# A nanobody against a family I36 peptidase inhibitor

The starting design is a nanobody (VHH) modelled against a family I36 peptidase inhibitor from Microbacteriaceae.

Target sequence: MTALGASAASAAGPAVAPPPAAAAGESCWYAVDTGQSLCVTTGEDLVAAVAEEKGVLLIIPNGETVSGRKVDARREAALAPAGLLASTAVSTIYDDNNYGGGSYTMSVSSGSCATTAFGFTDIGPLGWYNRVSSFKSYGGCKTALFSSTNYGGSTTGYSTSLSSVGSMNDLAKSWRVSG

Starting nanobody: QVQLQESGGGLVQAGGSLTLSCAVSGLTLGITAMGWFRQAPGKEREFVAAIALIGDNTYYTDSVKGRFTISRDNAKNTVFLQMNSLKPEDTAVYYCAARNEVTPDSYGLRSLYAYWGQGTQVTVSS

Modelled complex:
């Protein structure tokens, strides 16, 4: 598999857009079932930017935010228009321990961890090889990281969150989320 | 439990066409994609085509692009593989498969498919 969507099928039919590669100091969002995405500088309000730039309400279940921020006026204003499409976060991976630094958030527009697993068999194209230090999961989801592609090698096992990935630090090459 | 039943296999001359069907039944909540794999004698089962059930995006292995088309009939819970311009190298048992995972970077990874049919033989004579 060389490129997401394109390499699995090498452009023989329509595919969702591949996820963007994140640079250091970026926080990115990707909806795994629609291919929508946005990257912002870490520290910016990702939820507000996604609403403004993409017309999508990025929902963080359990009242958490990617940045730990409370609901703000931009998020509330983005909710005012009827018919705004929602995408629900299932997992965020972070560059630093304790949910710090750059981040990558995976979301889904339909379905949940109750019936479906989500993931990337190779996080290299996301720019995230050997970068993950902590993660969060949302809405009944649990996250595992793996030291090889295709969910192989050593693993963190599945947890709702880890403020430190311990012995998996600087090793993760794949990322899976399930209930 | 998800159950898959293939049909439409048979003997065809090179250059000919066949349509394979896969009937899907049982509890299908959480199924996100369906695909076709094939296995020739003495070879590993290999990916042929897949369709995502949200958005109907399609994926193909290189050797079948332009010749094979995967599609589905949402009214009947049936997935089809239209195979045109068949070659002797296409001879194999064809399996329908389904998965309950969304992994946008890999639709051809066999290990992610949890549900499999019993297979249908396609034989292409030269």
């Amino acid at each position: 598999m060389t490129a997401l969507g394109a390499s699995a099928a090498s452009a023989a039919g329509p595919a969702v857009a591949p996820p963007p590669a994140a640079a250091a100091g970026e926080s990115c969002w990707y909806a795994v079932d629609t291919g929508q995405s946005l990257c912002v500088t870490t520290g910016e309000d990702l939820v507000a930017a996604v609403a403004e730039e993409k017309g999508v309400l990025l929902i963080i279940p359990n009242g958490e935010t990617v940045s730990g921020r409370k609901v703000d006026a931009r998020r509330e204003a983005a909710l005012a228009p009827a018919g705004l499409l929602a995408s629900t976060a299932v997992s965020t991976i972070y560059d630093d321990n304790n949910y710090g630094g750059g981040s990558y958030t995976m979301s889904v527009s339909s379905g949940s961890c109750a019936t479906t697993a989500f993931g990337f068999t190779d996080i290299g194209p996301l720019g995230w090889y050997n970068r993950v230090s902590s993660f969060k999961s949302y809405g009944g989801c649990k996250t595992a990281l793996f030291s090889s592609t295709n969910y192989g090698g050593s693993t963190t096992g599945y947890s709702t969150s880890l403020s430190s990935v311990g012995s998996m630090n600087d090793l993760a090459k794949s990322w899976r989320v399930s209930g | 439990q998800v159950q898959l039943q293939e049909s439409g296999g048979g003997l065809v001359q090179a250059g000919g066409s066949l349509t394979l069907s896969c009937a899907v039944s049982g509890l299908t909540l959480g199924i996100t994609a369906m695909g076709w794999f094939r296995q020739a004698p003495g070879k590993e089962r290999e990916f042929v085509a897949a369709i995502a059930l949200i958005g109907d995006n399609t994926y193909y292995t290189d050797s079948v692009k332009g010749r094979f088309t995967i599609s589905r009939d949402n009214a009947k819970n049936t997935v089809f593989l239209q195979m045109n311009s068949l070659k002797p190298e296409d001879t194999a048992v064809y399996y329908c498969a389904a998965r309950n995972e969304v992994t946008p970077d890999s639709y051809g990874l066999r290990s992610l498919y949890a549900y499999w049919g019993q297979g249908t033989q396609v034989t292409v004579s030269s």

Residues are numbered sequentially along each chain, without an antibody numbering scheme. All structures are predicted, and each outcome comes from comparing computed interfaces rather than from measurement.

The binder's CDR3 runs along the target's A117 to D122. Binder N100 and V102 pair with the target backbone there, P104 rests against target Y30, V32 and F120, and D105 hydrogen-bonds to target T121 and D122. Binder E101 forms a salt bridge with target R176, while L109 and L112 lie against target N150 and Y151. CDR1 meets target T115 and T116, and CDR2 and nearby framework meet target A12, P14 and A15.

Each mutant is made from the incumbent, the best design so far, and compared with it.

## I54->S

The I54->S mutant in CDR2 ranks far worse than the starting design. The isoleucine only grazes target D33 and S110, yet with serine the complex has no reliable placement. Such light contacts do not explain so large a loss.

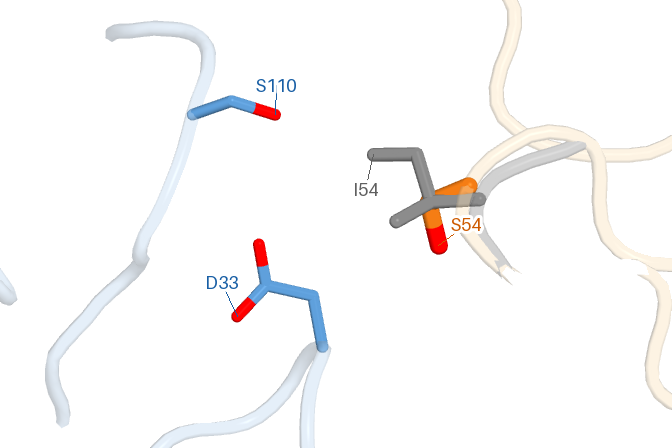
I54->S laid onto the incumbent's pose near target D33 and S110, with the old side chain gray, the new one orange and target residues blue. The close-ups each come from a single predicted structure, whose polar contacts are dashed; only those that persist from model to model count as bonds in the text.

## N100->R

The calculation strongly disfavors N100->R in CDR3. The asparagine pairs with target A117 backbone to backbone, a bond arginine could also make in principle. The mutant yields no dependable pose, so the cause remains unclear.

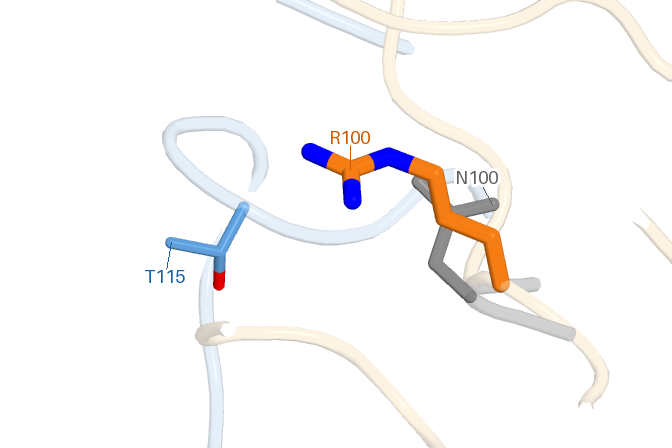
N100->R laid onto the incumbent's pose, with target T115.

## D105->Y

Predicted affinity is far lower with D105->Y in CDR3. The aspartate sits against target F120 and T121 and hydrogen-bonds to the T121 side chain and the backbone of T121 and D122. With tyrosine, no convincing pose emerges. A bulky ring probably cannot replace a compact carboxylate holding several polar groups at once.

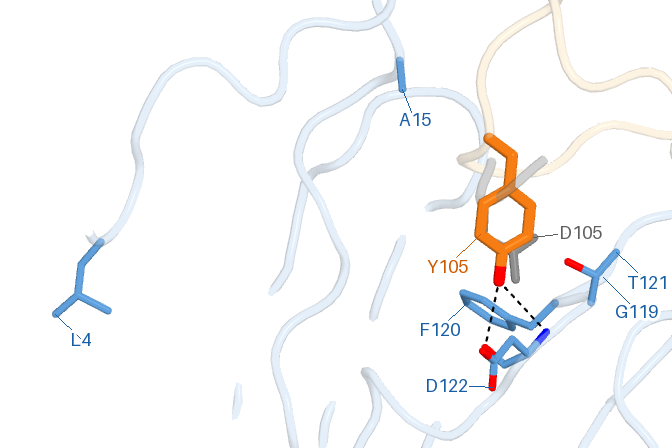
D105->Y with target L4, A15, G119, F120, T121 and D122.

## N100->Y

N100->Y also ranks far worse. The binder can no longer be placed with confidence, so the fate of its backbone bond to target A117 is unknown. Neither large side chain tried here suits the starting design, though the contacts do not show why.

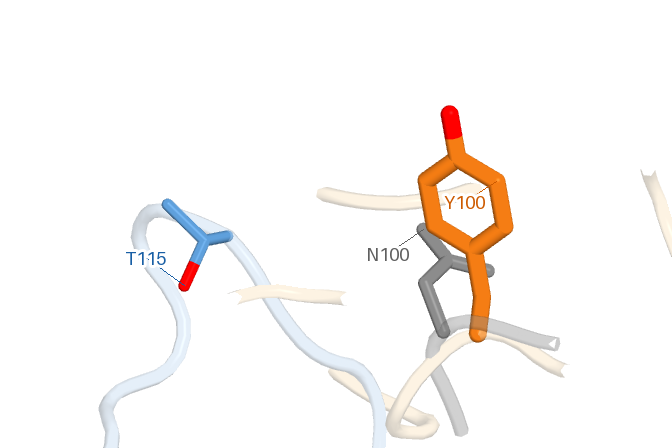
N100->Y laid onto the incumbent's pose, with target T115.

## G55->L and V102->F

Together, G55->L in CDR2 and V102->F in CDR3 rank better, and this mutant becomes the incumbent. The glycine has no consistent contact, whereas leucine brushes target P14, V16 and D33. Phenylalanine keeps the valine's backbone bonds to target A117 and G119 and its packing on V32 and F118, and also reaches target D33, V108 and T116.

The pose shifts, with binder Y60 leaving target A12 and binder T103 leaving target G119. The larger side chains plausibly cover more of the target, but neither mutation is tested alone, so the gain belongs to the pair.

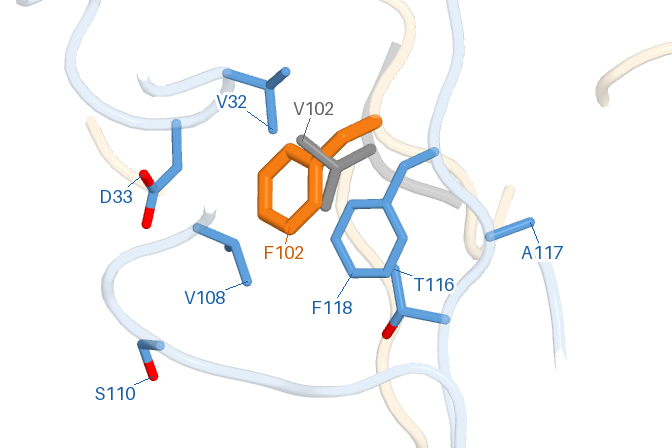
V102->F with target V32, D33, V108, S110, T116, A117 and F118.

## S106->G

S106->G in CDR3 is disfavored by the calculation. Serine rests against target T121, which glycine hardly reaches. Binder L55 gains packing on target V16, and the backbone bond to target T116 passes from binder G30 to N100 and E101. These gains apparently fail to offset the thinner contact, or perhaps the flexibility glycine adds to the loop.

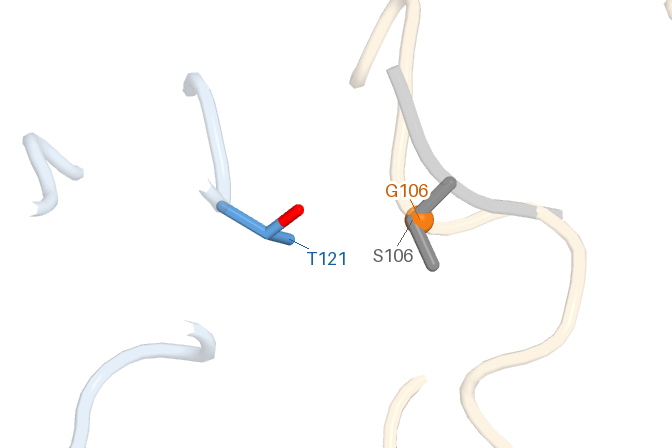
S106->G beside target T121.

## R110->E

R110->E in CDR3 leaves the ranking essentially unchanged, and the incumbent stays. Neither side chain makes lasting contact with the target, which probably explains why even a charge reversal matters so little.

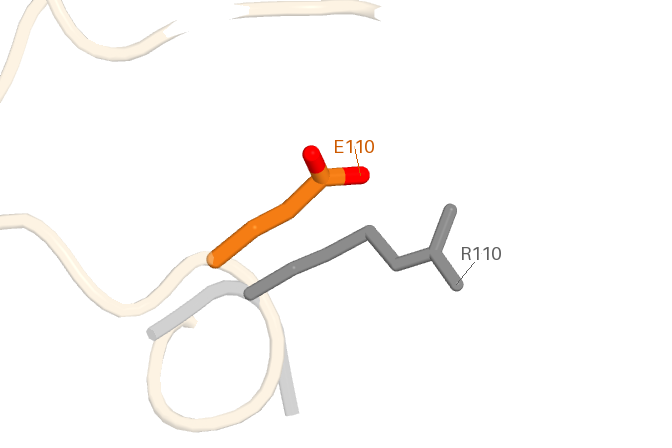
R110->E, with no target residue near enough to be drawn.

## P104->V

With P104->V in CDR3, predicted affinity is much lower. Proline nestles against target Y30, V32 and F120, while the valine mutant has no trustworthy pose. Both residues are small and nonpolar, which suggests that proline's ring shape or its restraint on the backbone is what counts.

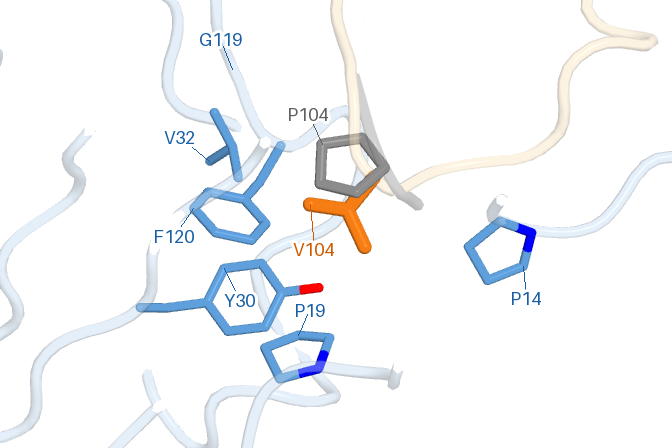
P104->V with target P14, P19, Y30, V32, G119 and F120.

## L112->E

The L112->E mutant in CDR3 ranks far worse. Leucine lies against target Y151, whereas glutamate only skims Y151 and T121. A carboxylate prefers water to an aromatic face, so lost hydrophobic packing is the likely cost.

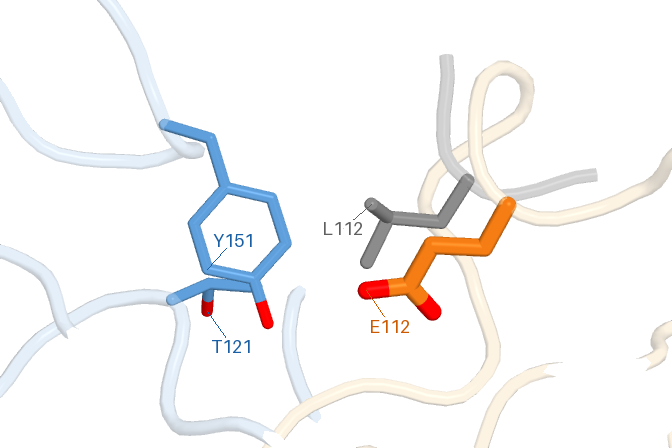
L112->E with target T121 and Y151.

## D105->N

D105->N is heavily disfavored by the calculation. Asparagine keeps none of the aspartate's steady contacts with target F120, T121 and D122, and the pose moves. Binder P104 leaves target Y30 and V32, and binder F102 leaves target V108. In exchange, binder T103 gains packing on target G119 and F120, and binder N57 bonds to the target P14 backbone.

Asparagine is nearly the same size as aspartate, but it is neutral and swaps an acceptor oxygen for a donor. Taken with the tyrosine result, this points to a need for the carboxylate itself.

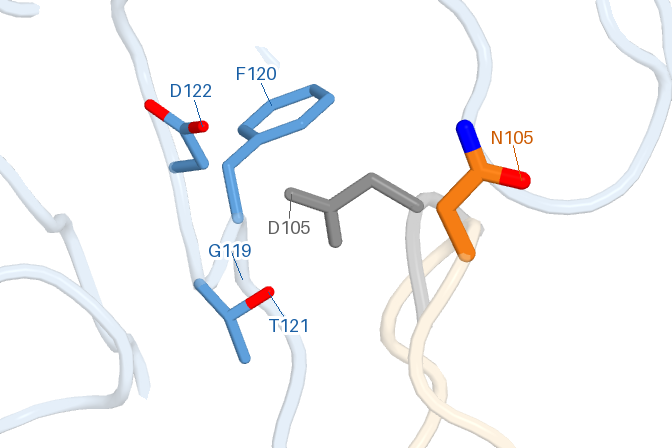
D105->N with target G119, F120, T121 and D122.

## L112->S

Predicted affinity is far lower for L112->S. Serine loses the leucine's contact with target Y151 and finds no other. Since a small neutral residue fares badly as well, glutamate's charge is unlikely to be the whole story, and both results suggest that the tyrosine needs a nonpolar partner.

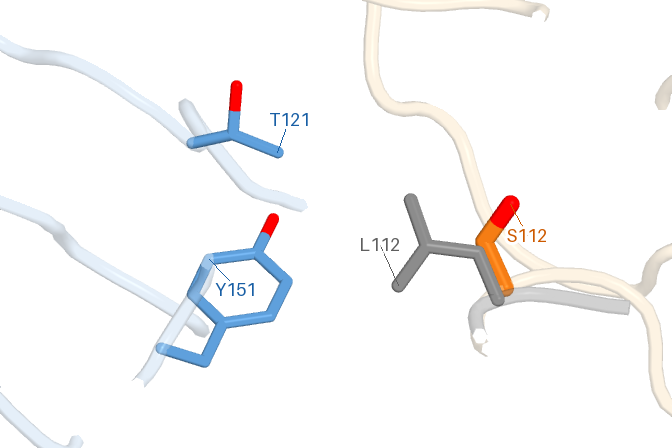
L112->S with target T121 and Y151.

## N100->R with L55 and F102 present

N100->R now ranks better and joins the incumbent. Arginine keeps the asparagine's backbone pairing with target A117 and adds no contact, while binder E101 stops packing on A117. The contacts therefore do not explain the gain. The same mutation is strongly disfavored in the starting design, so its effect depends on G55->L, V102->F or both, perhaps through the shifted pose.

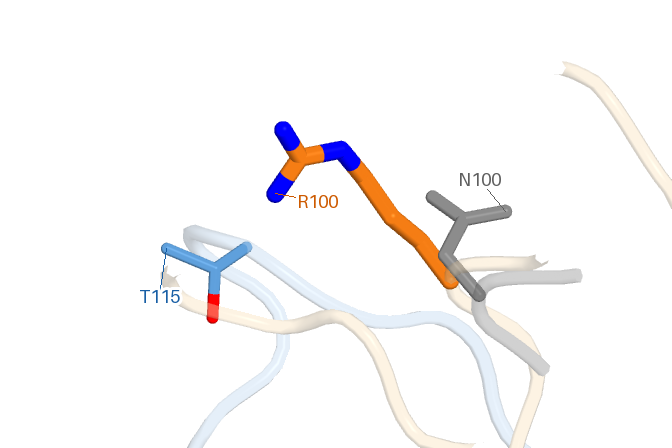
N100->R near target T115.

## E101->L

The calculation disfavors E101->L in CDR3. Glutamate's salt bridge to target R176 gives way to leucine packing on target A117, F118, Y151 and R176. The pose shifts, and although binder S106 gains a hydrogen bond to target T121, binder T103, P104 and D105 lose packing on target T121, V32 and F120, respectively. Broader nonpolar contact seems a poor trade for a charge pair that may help position the loop.

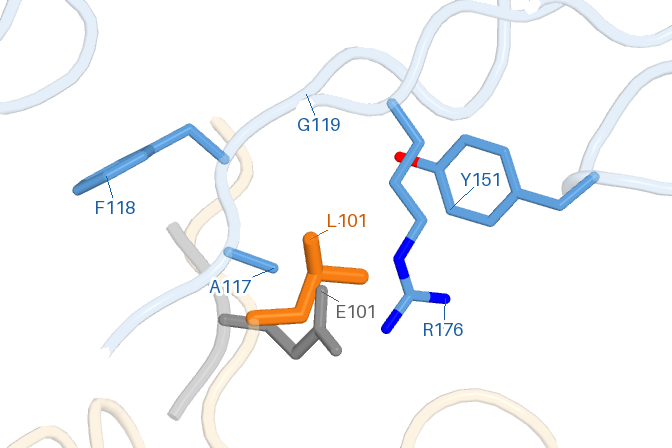
E101->L with target A117, F118, G119, Y151 and R176.

## G30->D and L55->F

The mutant combining G30->D in CDR1 with L55->F in CDR2 ranks much worse. Binder G30's backbone bond to target T116 disappears, and the aspartate instead leans on target T115, which binder L29 leaves as the pose shifts. Phenylalanine presses on target D33 and T34, where leucine lightly touches those two plus P14 and V16. Disturbed CDR1 contacts are a plausible cause, but the two mutations cannot be judged separately.

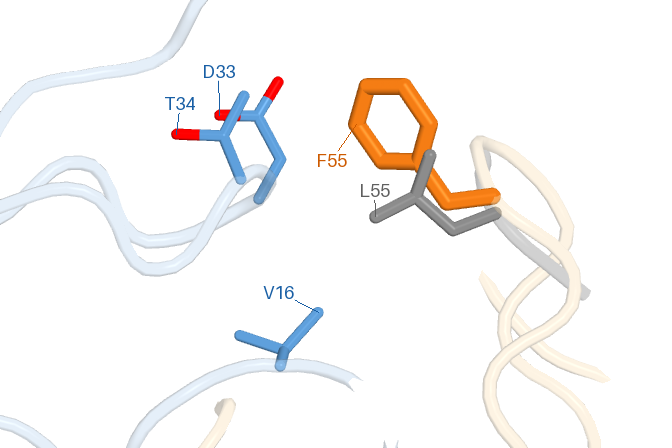
L55->F with target V16, D33 and T34.

## L109->H

L109->H in CDR3 has lower predicted affinity. Histidine keeps the leucine's contact with target N150 and adds a hydrogen bond to it, while binder T103 gains packing on target G119 and Y151. These additions do not account for the decline. Possibly the new bond does not repay the cost of taking a polar ring out of water.

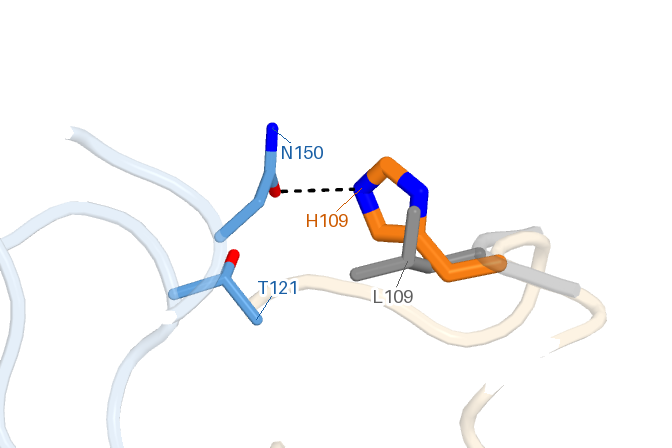
L109->H with target T121 and N150.

## T103->D

T103->D in CDR3 is strongly disfavored by the calculation. Threonine sits against target F120 and T121, whereas aspartate leaves both to contact and hydrogen-bond with target Y151. That bond probably cannot make up for the lost packing and a charge placed near aromatic residues and the binder's own acidic E101 and D105.

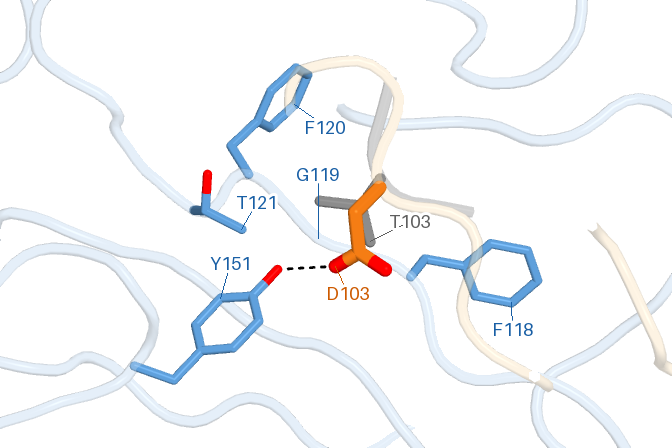
T103->D with target F118, G119, F120, T121 and Y151.

## I54->S with L55, R100 and F102 present

In this background I54->S ranks better and is carried forward. Isoleucine makes only glancing contact with target D33, while serine settles against it and hydrogen-bonds to its backbone. The small hydroxyl plausibly suits this polar spot, but only in the right setting, since the same mutation ranks far worse in the starting design. Which of the intervening mutations makes the difference is unresolved.

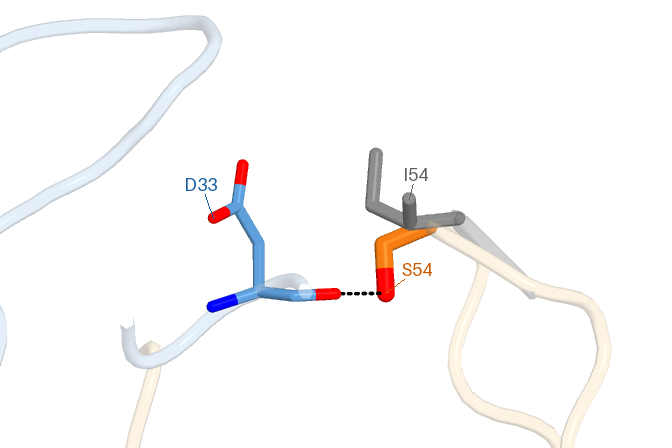
I54->S beside target D33.

## The final design

The best design overall carries I54->S, G55->L, N100->R and V102->F. It ranks far better than the start, and its interface is predicted with confidence. The central CDR3 hydrogen bonds and salt bridge persist. In CDR2, binder S54, L55 and N57 now meet target D33, T34 and V16, while framework Y60 and K65 rest on target A11 and S10.

Final nanobody: QVQLQESGGGLVQAGGSLTLSCAVSGLTLGITAMGWFRQAPGKEREFVAAIALSLDNTYYTDSVKGRFTISRDNAKNTVFLQMNSLKPEDTAVYYCAARREFTPDSYGLRSLYAYWGQGTQVTVSS

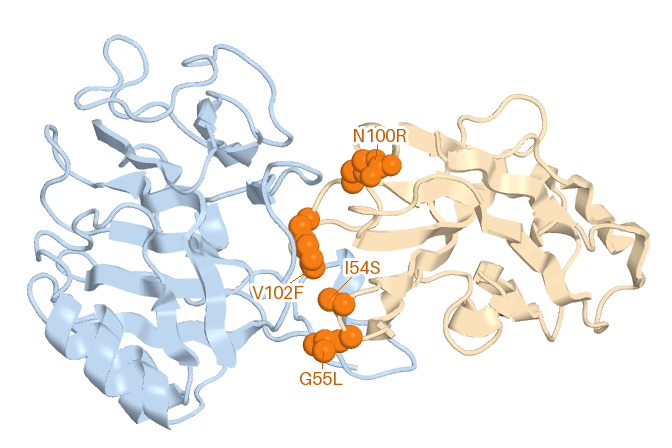
The whole final complex, with the target pale blue, the binder pale orange and side chains that differ from the start as orange spheres.

## What this target wants from a binder

The predictions favor a CDR3 that pairs backbone to backbone with target A117 and G119 through binder positions 100 and 102. Around that pairing, they favor proline at 104 against target Y30, V32 and F120, aspartate at 105 for target T121 and D122, and leucine at 112 on target Y151. Every replacement tried at these three positions ranks far worse, even conservative ones.

They also favor glutamate at binder position 101 opposite target R176, threonine at 103 against target F120 and T121, serine over glycine at 106, and leucine over histidine at 109. Binder position 110 tolerates either charge.

Phenylalanine at binder position 102, against target V32, D33 and F118, is favored together with leucine at 55. Arginine at 100 is favored once that pair is present, and serine at 54, bonding to the target D33 backbone, once all three are. Mutations disfavored in one background can therefore merit another test after the pose changes.

The predictions argue against polar side chains at binder position 112, aspartate at 103, losing the carboxylate at 101 or 105, and combining G30->D with L55->F. An extra hydrogen bond or broader packing is not enough by itself, especially when it displaces the contacts that appear to hold CDR3 against the target.